The target is a heme-binding protein from Enterococcus casseliflavus, or possibly one domain of it. The site combines helices, strands and loops, with hydrophobic patches bordered by polar and charged side chains, and the binder is a 65-residue helical minibinder. Every structure and every effect on binding described here is computed, not measured.

Target sequence: MRLVIAIDQYVKRNYPKPVGIKVVHQGLPIIRFLMAGRKESPWLERKERTVLESGHSSLYVYAQKDRDIQFAKWAQDERYAICGGGFPIIEDRKVTGAICVSGLAHLEDHKVITEVLKQMI

Starting binder: HNVDIDGLLFEMERLIKRLPGYVREAVEDAYALLLIEIKDYSEKEKKEIVKEFFKKVKKVLKELN

Backbone model:
Amino acid sequence: MRLVIAIDQYVKRNYPKPVGIKVVHQGLPIIRFLMAGRKESPWLERKERTVLESGHSSLYVYAQKDRDIQFAKWAQDERYAICGGGFPIIEDRKVTGAICVSGLAHLEDHKVITEVLKQMI
Amino acid sequence: HNVDIDGLLFEMERLIKRLPGYVREAVEDAYALLLIEIKDYSEKEKKEIVKEFFKKVKKVLKELN
Repeated sequence: MRLVIAIDQYVKRNYPKPVGIKVVHQGLPIIRFLMAGRKESPWLERKERTVLESGHSSLYVYAQKDRDIQFAKWAQDERYAICGGGFPIIEDRKVTGAICVSGLAHLEDHKVITEVLKQMI
Repeated sequence: HNVDIDGLLFEMERLIKRLPGYVREAVEDAYALLLIEIKDYSEKEKKEIVKEFFKKVKKVLKELN
């Protein structure tokens, strides 16, 4: 809950556009929140799938798509998102969830997550 | 010259996987951003930059244990 509120506040302060936010933990959708004015889109679930199936952020997958055959195939598959905005929750050595943001340029979607996480530590 | 860039990246990625929790998340984030930044650099420049990043990750692992 605090994470989603923090993301909402960060985006309102720093960007002119609303985003969608999704948090999944241990296979359960904890929250799916669209800021006012944000339309439904499949991008949150595409980023979620990319994080959970790769074990990495969707920006990492984007950075590696030219070196990994599987990631290159995902670039042509509408179920995945080869772009920033999906970030893993890692507990112990396992990815147990994902934090997803969609609505900005993909590097800014990623940055929203990482900057908010830095502030909450 | 004894290791090409792909071999160096592979070894880096194996080392990163050994990092715990939020440390791994932070290092992978920095690594992904680094790869995006240097995408169009020469192989020589990529090796130099990635070797420096590798030293930093090794230092972090040493400090954790």

Each mutant is made from, and compared with, the template, meaning the best design so far. Substitutions are always in the binder.

## Mutant 1: F10H and E13Q

With F10H and E13Q, predicted binding is greatly reduced. In the binder's first helix, F10 only grazes target R67, while E13 forms a salt bridge with R67 and a hydrogen bond with target Q64. The mutant cannot be placed reliably on the target. Losing the charge pair may contribute, but the two substitutions are not separated.

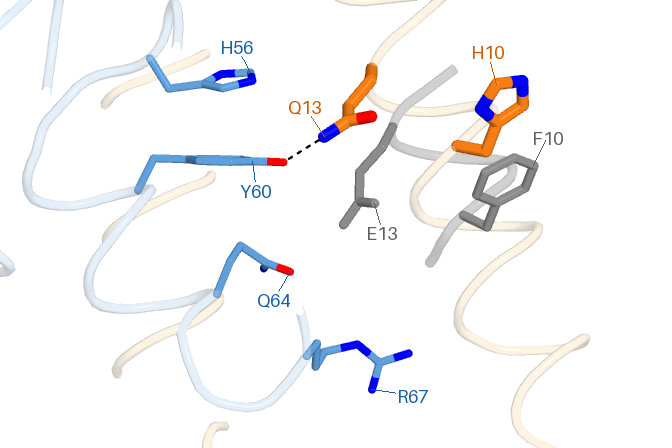
F10H and E13Q near target H56, Y60, Q64 and R67, with old side chains gray, new ones orange and target residues blue. Only one of the repeated predictions is pictured each time, with dashes for its possible hydrogen bonds; only those that persist from model to model count as bonds in the text.

## Mutant 2: E13N and Y31S

Pairing E13N with Y31S gives a far poorer predicted binder, with no dependable binding mode. Asparagine cannot form E13's salt bridge to target R67, and serine lacks the ring that Y31, in the second helix, rests against target Y60. Either loss could matter.

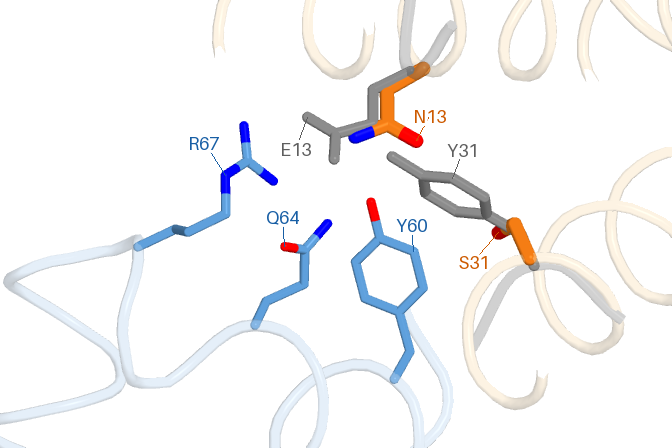
E13N and Y31S overlaid on the template's pose, with target Y60, Q64 and R67.

## Mutant 3: I36V

I36V is predicted to diminish binding. Binder I36, in the second helix, nestles against target L59, Y62 and A63. Valine is one carbon smaller and probably fills that patch less well, although the mutant's placement is too uncertain to confirm this.

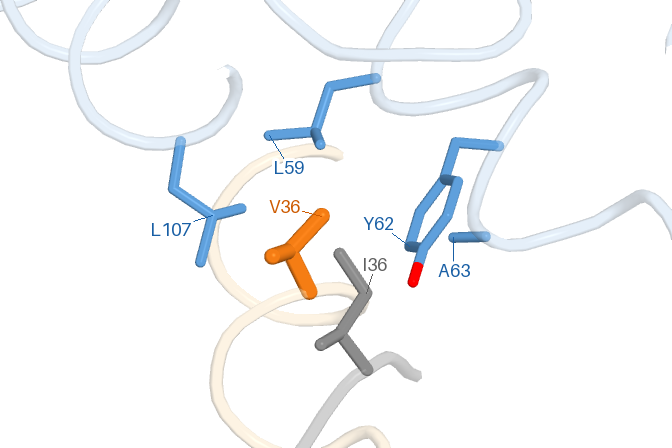
I36V beside target L59, Y62, A63 and L107.

## Mutant 4: E13R and E25K

The modelled interface deteriorates sharply with E13R and E25K. Arginine at position 13 would face a like charge in target R67. Lysine brings positive charge to the second helix, where E25 lies against target F87, P88 and I90 and hydrogen-bonds to the I90 backbone. No trustworthy complex emerges to show which reversal costs more.

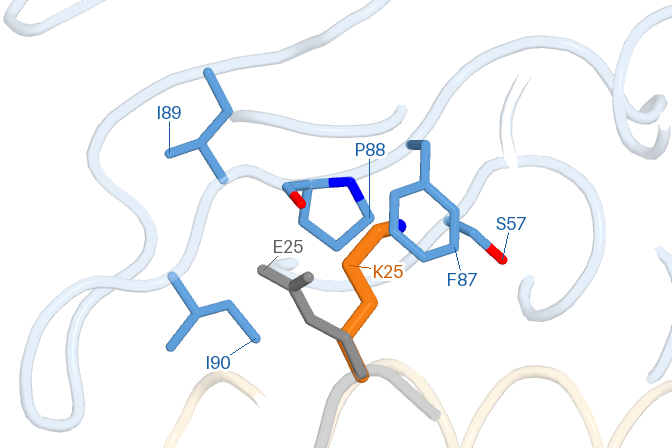
E25K overlaid on the template's pose, with target F87, P88, I89 and I90.

## Mutant 5: A32M

A32M greatly reduces predicted binding and leaves the docking unresolved. Binder A32 sits mid-way along the second helix, directly against target Y60. A small side chain probably allows a close approach that methionine would obstruct.

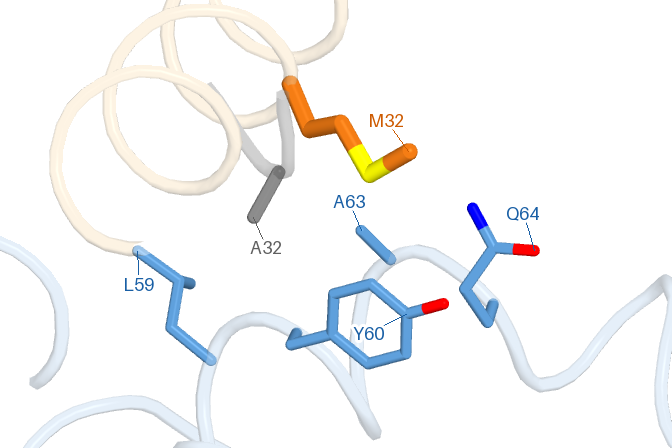
A32M among target L59, Y60, A63 and Q64.

## Mutant 6: E28D

E28D makes a poorer predicted binder. From the second helix, E28 hydrogen-bonds to target H56 and leans on target Y60. Aspartate keeps the charge but is one methylene shorter, so it may fit this pair less well. Its own contacts cannot be assigned with confidence.

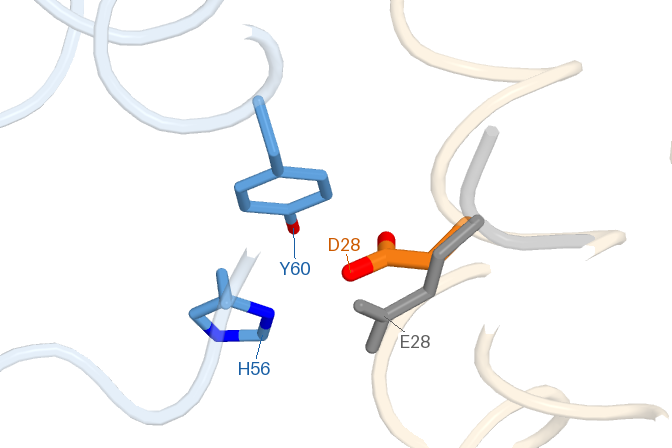
E28D overlaid on the template's pose, with target H56 and Y60.

## Mutant 7: D29N and Y31R

Together, D29N and Y31R are predicted to diminish binding severely, and the binder finds no settled position. In the second helix, D29 hydrogen-bonds to target H110 and Y31 touches target Y60. Asparagine may be a weaker partner for the histidine, or the new arginine may be repelled by target R67.

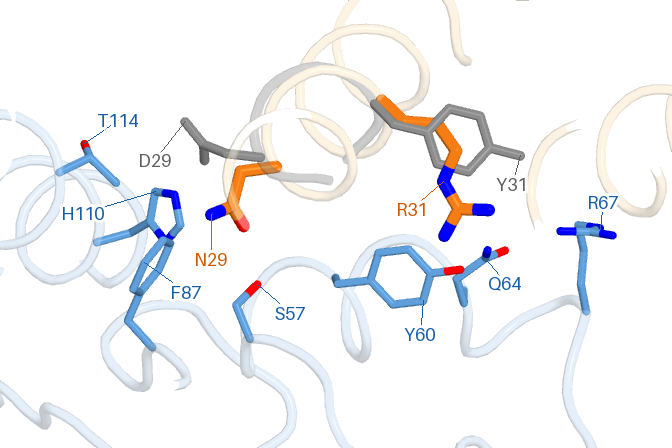
D29N and Y31R overlaid on the template's pose, with target Y60, Q64, R67, F87 and H110.

## Mutant 8: I36W

With I36W, the modelled interface deteriorates badly, leaving no reliable pose. Tryptophan is probably too bulky for the space beside target L59, Y62 and A63. Taken with the valine result, this suggests that the patch selects for size and shape as well as hydrophobicity.

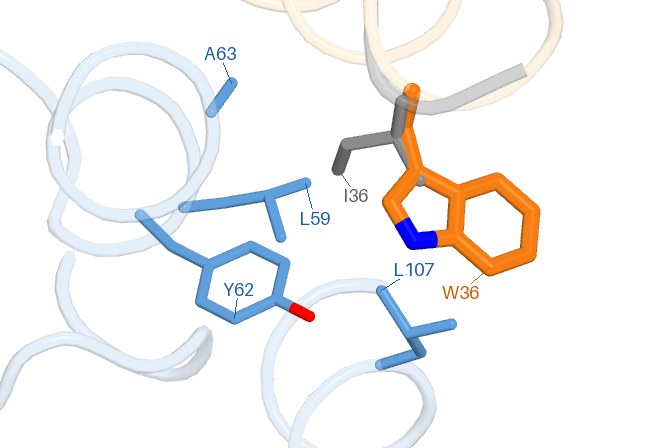
I36W overlaid on the template's pose, with target L59, Y62, A63 and L107.

## Mutant 9: D6N

Predicted binding is essentially unchanged by D6N. Binder D6, early in the first helix, has a salt bridge to target R67, which asparagine merely brushes. That bridge seems dispensable, perhaps because binder E13 also pairs with R67. The starting design remains the template.

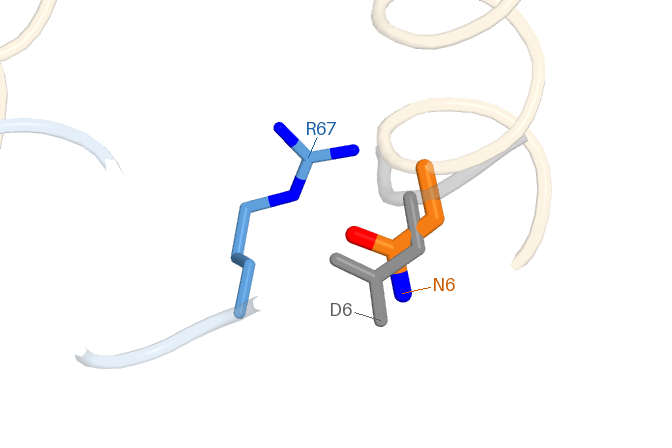
D6N beside target R67.

## Mutant 10: G21D

G21D is predicted to boost binding greatly. Glycine, in the loop between the first two helices, hardly reaches target I90. Aspartate rests against target I90 and R93, hydrogen-bonds to the backbone of D92 and R93, and forms a salt bridge with R93. The backbone of binder K17 also gains a hydrogen bond to R93.

This anchoring appears to outweigh the losses: binder E25 gives up its F87 contact and its hydrogen bond to I90, and binder Y31 leaves target Y60. G21D joins the template.

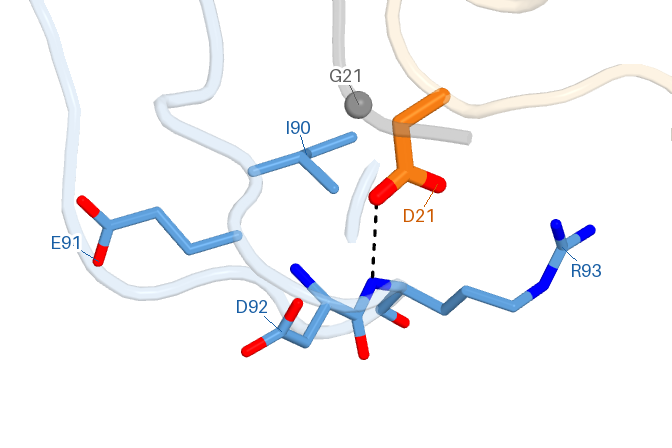
G21D with target I90, E91, D92 and R93.

## Mutant 11: E25R

E25R yields a far poorer predicted binder that cannot be docked convincingly. In the template, E25 lies against target I90. A long, positively charged side chain probably suits this largely hydrophobic strand poorly.

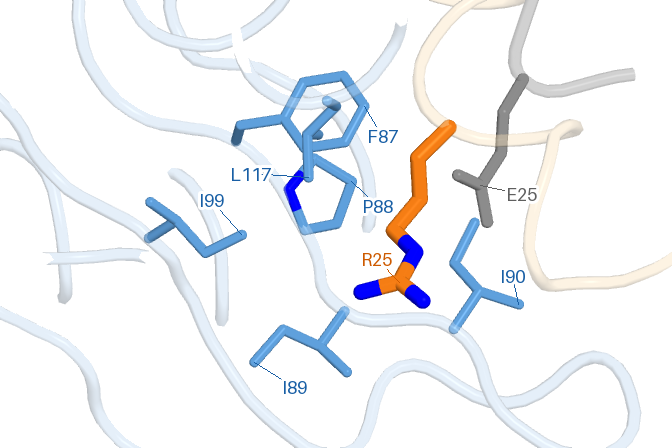
E25R near target F87, P88, I89, I90, I99 and L117.

## Mutant 12: R18K

R18K leaves predicted binding about the same. At the end of the first helix, neither side chain holds a persistent target contact, and the charge is conserved. The template keeps R18.

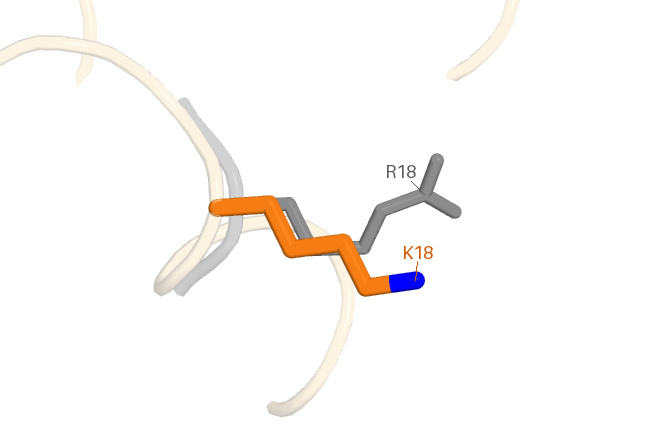
R18K, with no target residue close enough to be drawn.

## Mutant 13: E11Q and E13Y

The modelled interface improves with E11Q and E13Y, and the binder shifts on the target. E11 has no lasting contact, whereas Q11 hydrogen-bonds to target K118. Its first-helix neighbours R14 and L15 also settle against K118, despite R14's like charge. Y13 makes no stable contact, so E13's links to target Q64 and R67 disappear. Binder L9, K17 and D21 also lose contacts with target R67, R93 and I90, respectively.

The E13 salt bridge is therefore not essential, at least when the helix can engage K118. Neither substitution is tested alone, and both are carried forward.

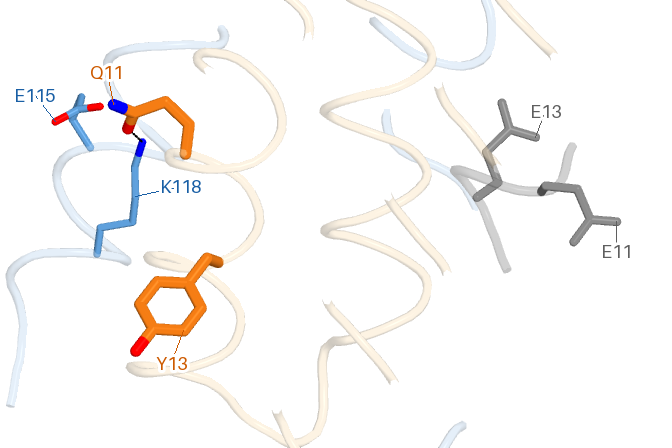
E11Q and E13Y with target E115 and K118, the old binder overlaid on the new pose.

## Mutant 14: Y22S and E25K

Predicted binding is sharply reduced by Y22S with E25K, and no clear pose remains. The binder's loop residue Y22 covers target F87, I89 and I90 and hydrogen-bonds to the I90 backbone. Serine would surrender most of that surface, while lysine puts a positive charge by the same strand. Both may contribute.

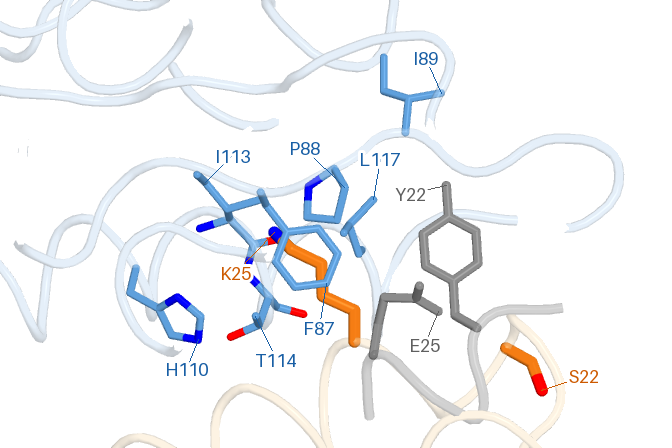
Y22S and E25K overlaid on the template's pose, with target F87, P88, I89, H110 and L117.

## Mutant 15: L19A and E25Q

Combining L19A with E25Q is predicted to diminish binding greatly, leaving the binder's placement uncertain. Loop residue L19 touches target L117, which alanine may be too short to reach. Glutamine neutralizes position 25 beside target I90, and its share of the effect is unknown.

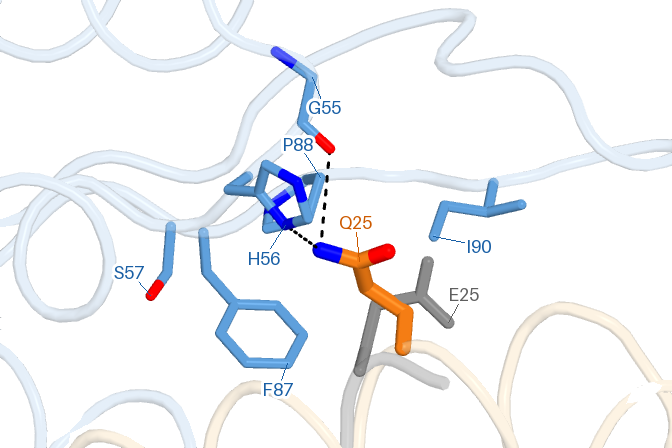
E25Q near target G55, H56, S57, F87, P88 and I90.

## Mutant 16: E25L

E25L gives a better predicted binder. Where glutamate contacts only target I90, leucine reaches F87, P88 and I90. It likely covers this nonpolar patch without the cost of stripping water from a charge. E25L enters the template.

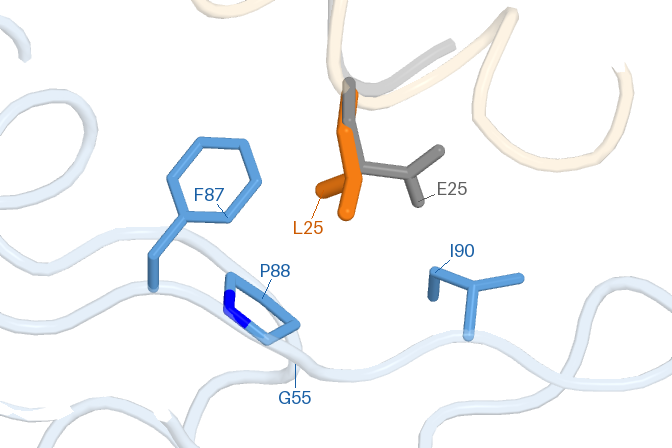
E25L with target G55, F87, P88 and I90.

## Mutant 17: L25M and E28D

With L25M and E28D, the modelled interface deteriorates. Methionine keeps leucine's partners, target F87, P88 and I90. Aspartate still touches target Y60 and hydrogen-bonds to H56, but no longer packs against that histidine. Binder R24 loses its hydrogen bonds to target G55 and H56, and binder A32 loses target L59, although binder Y22 gains a hydrogen bond to the target's P88 backbone. Mutant 6 makes E28D a plausible cause, without clearing L25M. Neither is kept.

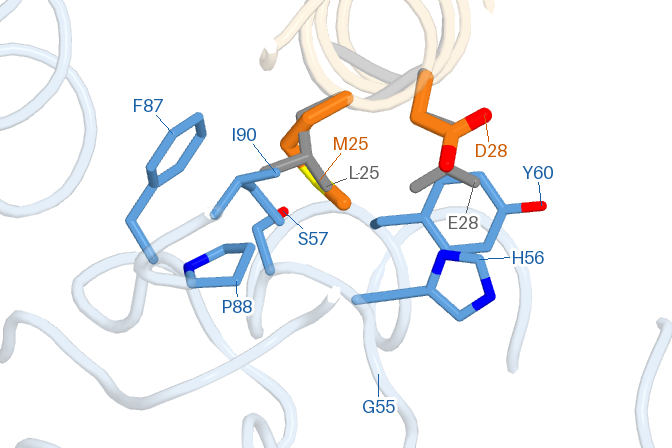
L25M and E28D with target G55, H56, Y60, F87, P88 and I90.

## The final design

The best design is mutant 16, which carries E11Q, E13Y, G21D and E25L. Its predicted binding is greatly improved over the start, and its interface is modelled with confidence.

Final binder: HNVDIDGLLFQMYRLIKRLPDYVRLAVEDAYALLLIEIKDYSEKEKKEIVKEFFKKVKKVLKELN

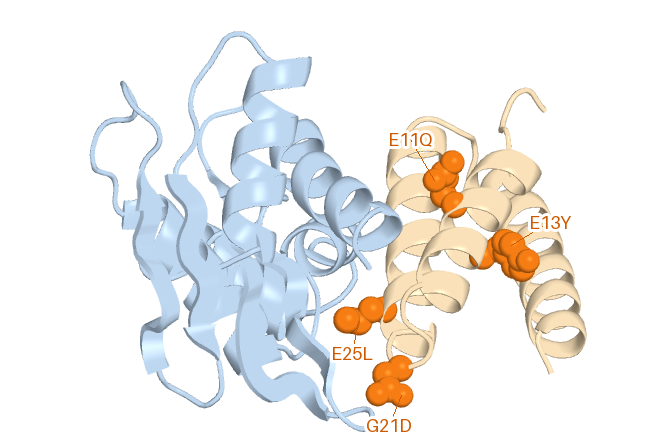
The final complex, with the target pale blue, the binder pale orange and side chains that differ from the start as orange spheres.

## What this target wants from a binder

The predictions favor a second helix with a closely fitted hydrophobic face: leucine at 25 for target F87, P88 and I90, a small residue at 32 for L59 and Y60, and isoleucine at 36 for L59 and Y62. Alongside these, binder R24 and E28 hydrogen-bond to target H56, and binder D29 to target H110.

In the binder's loop, aspartate at 21 brings the largest predicted gain, though its contacts with target D92 and R93 are not among those of the final model. Binder L19 and Y22 supply nonpolar surface, but each is changed only alongside another substitution. In the final pose, binder Q11, R14, L15 and R18 gather around target K118, while the original acids at 6 and 13 appear replaceable.

The predictions disfavor positive charge at binder position 25, a shorter acid at 28, bulk at 32, and either shrinking or greatly enlarging the side chain at 36.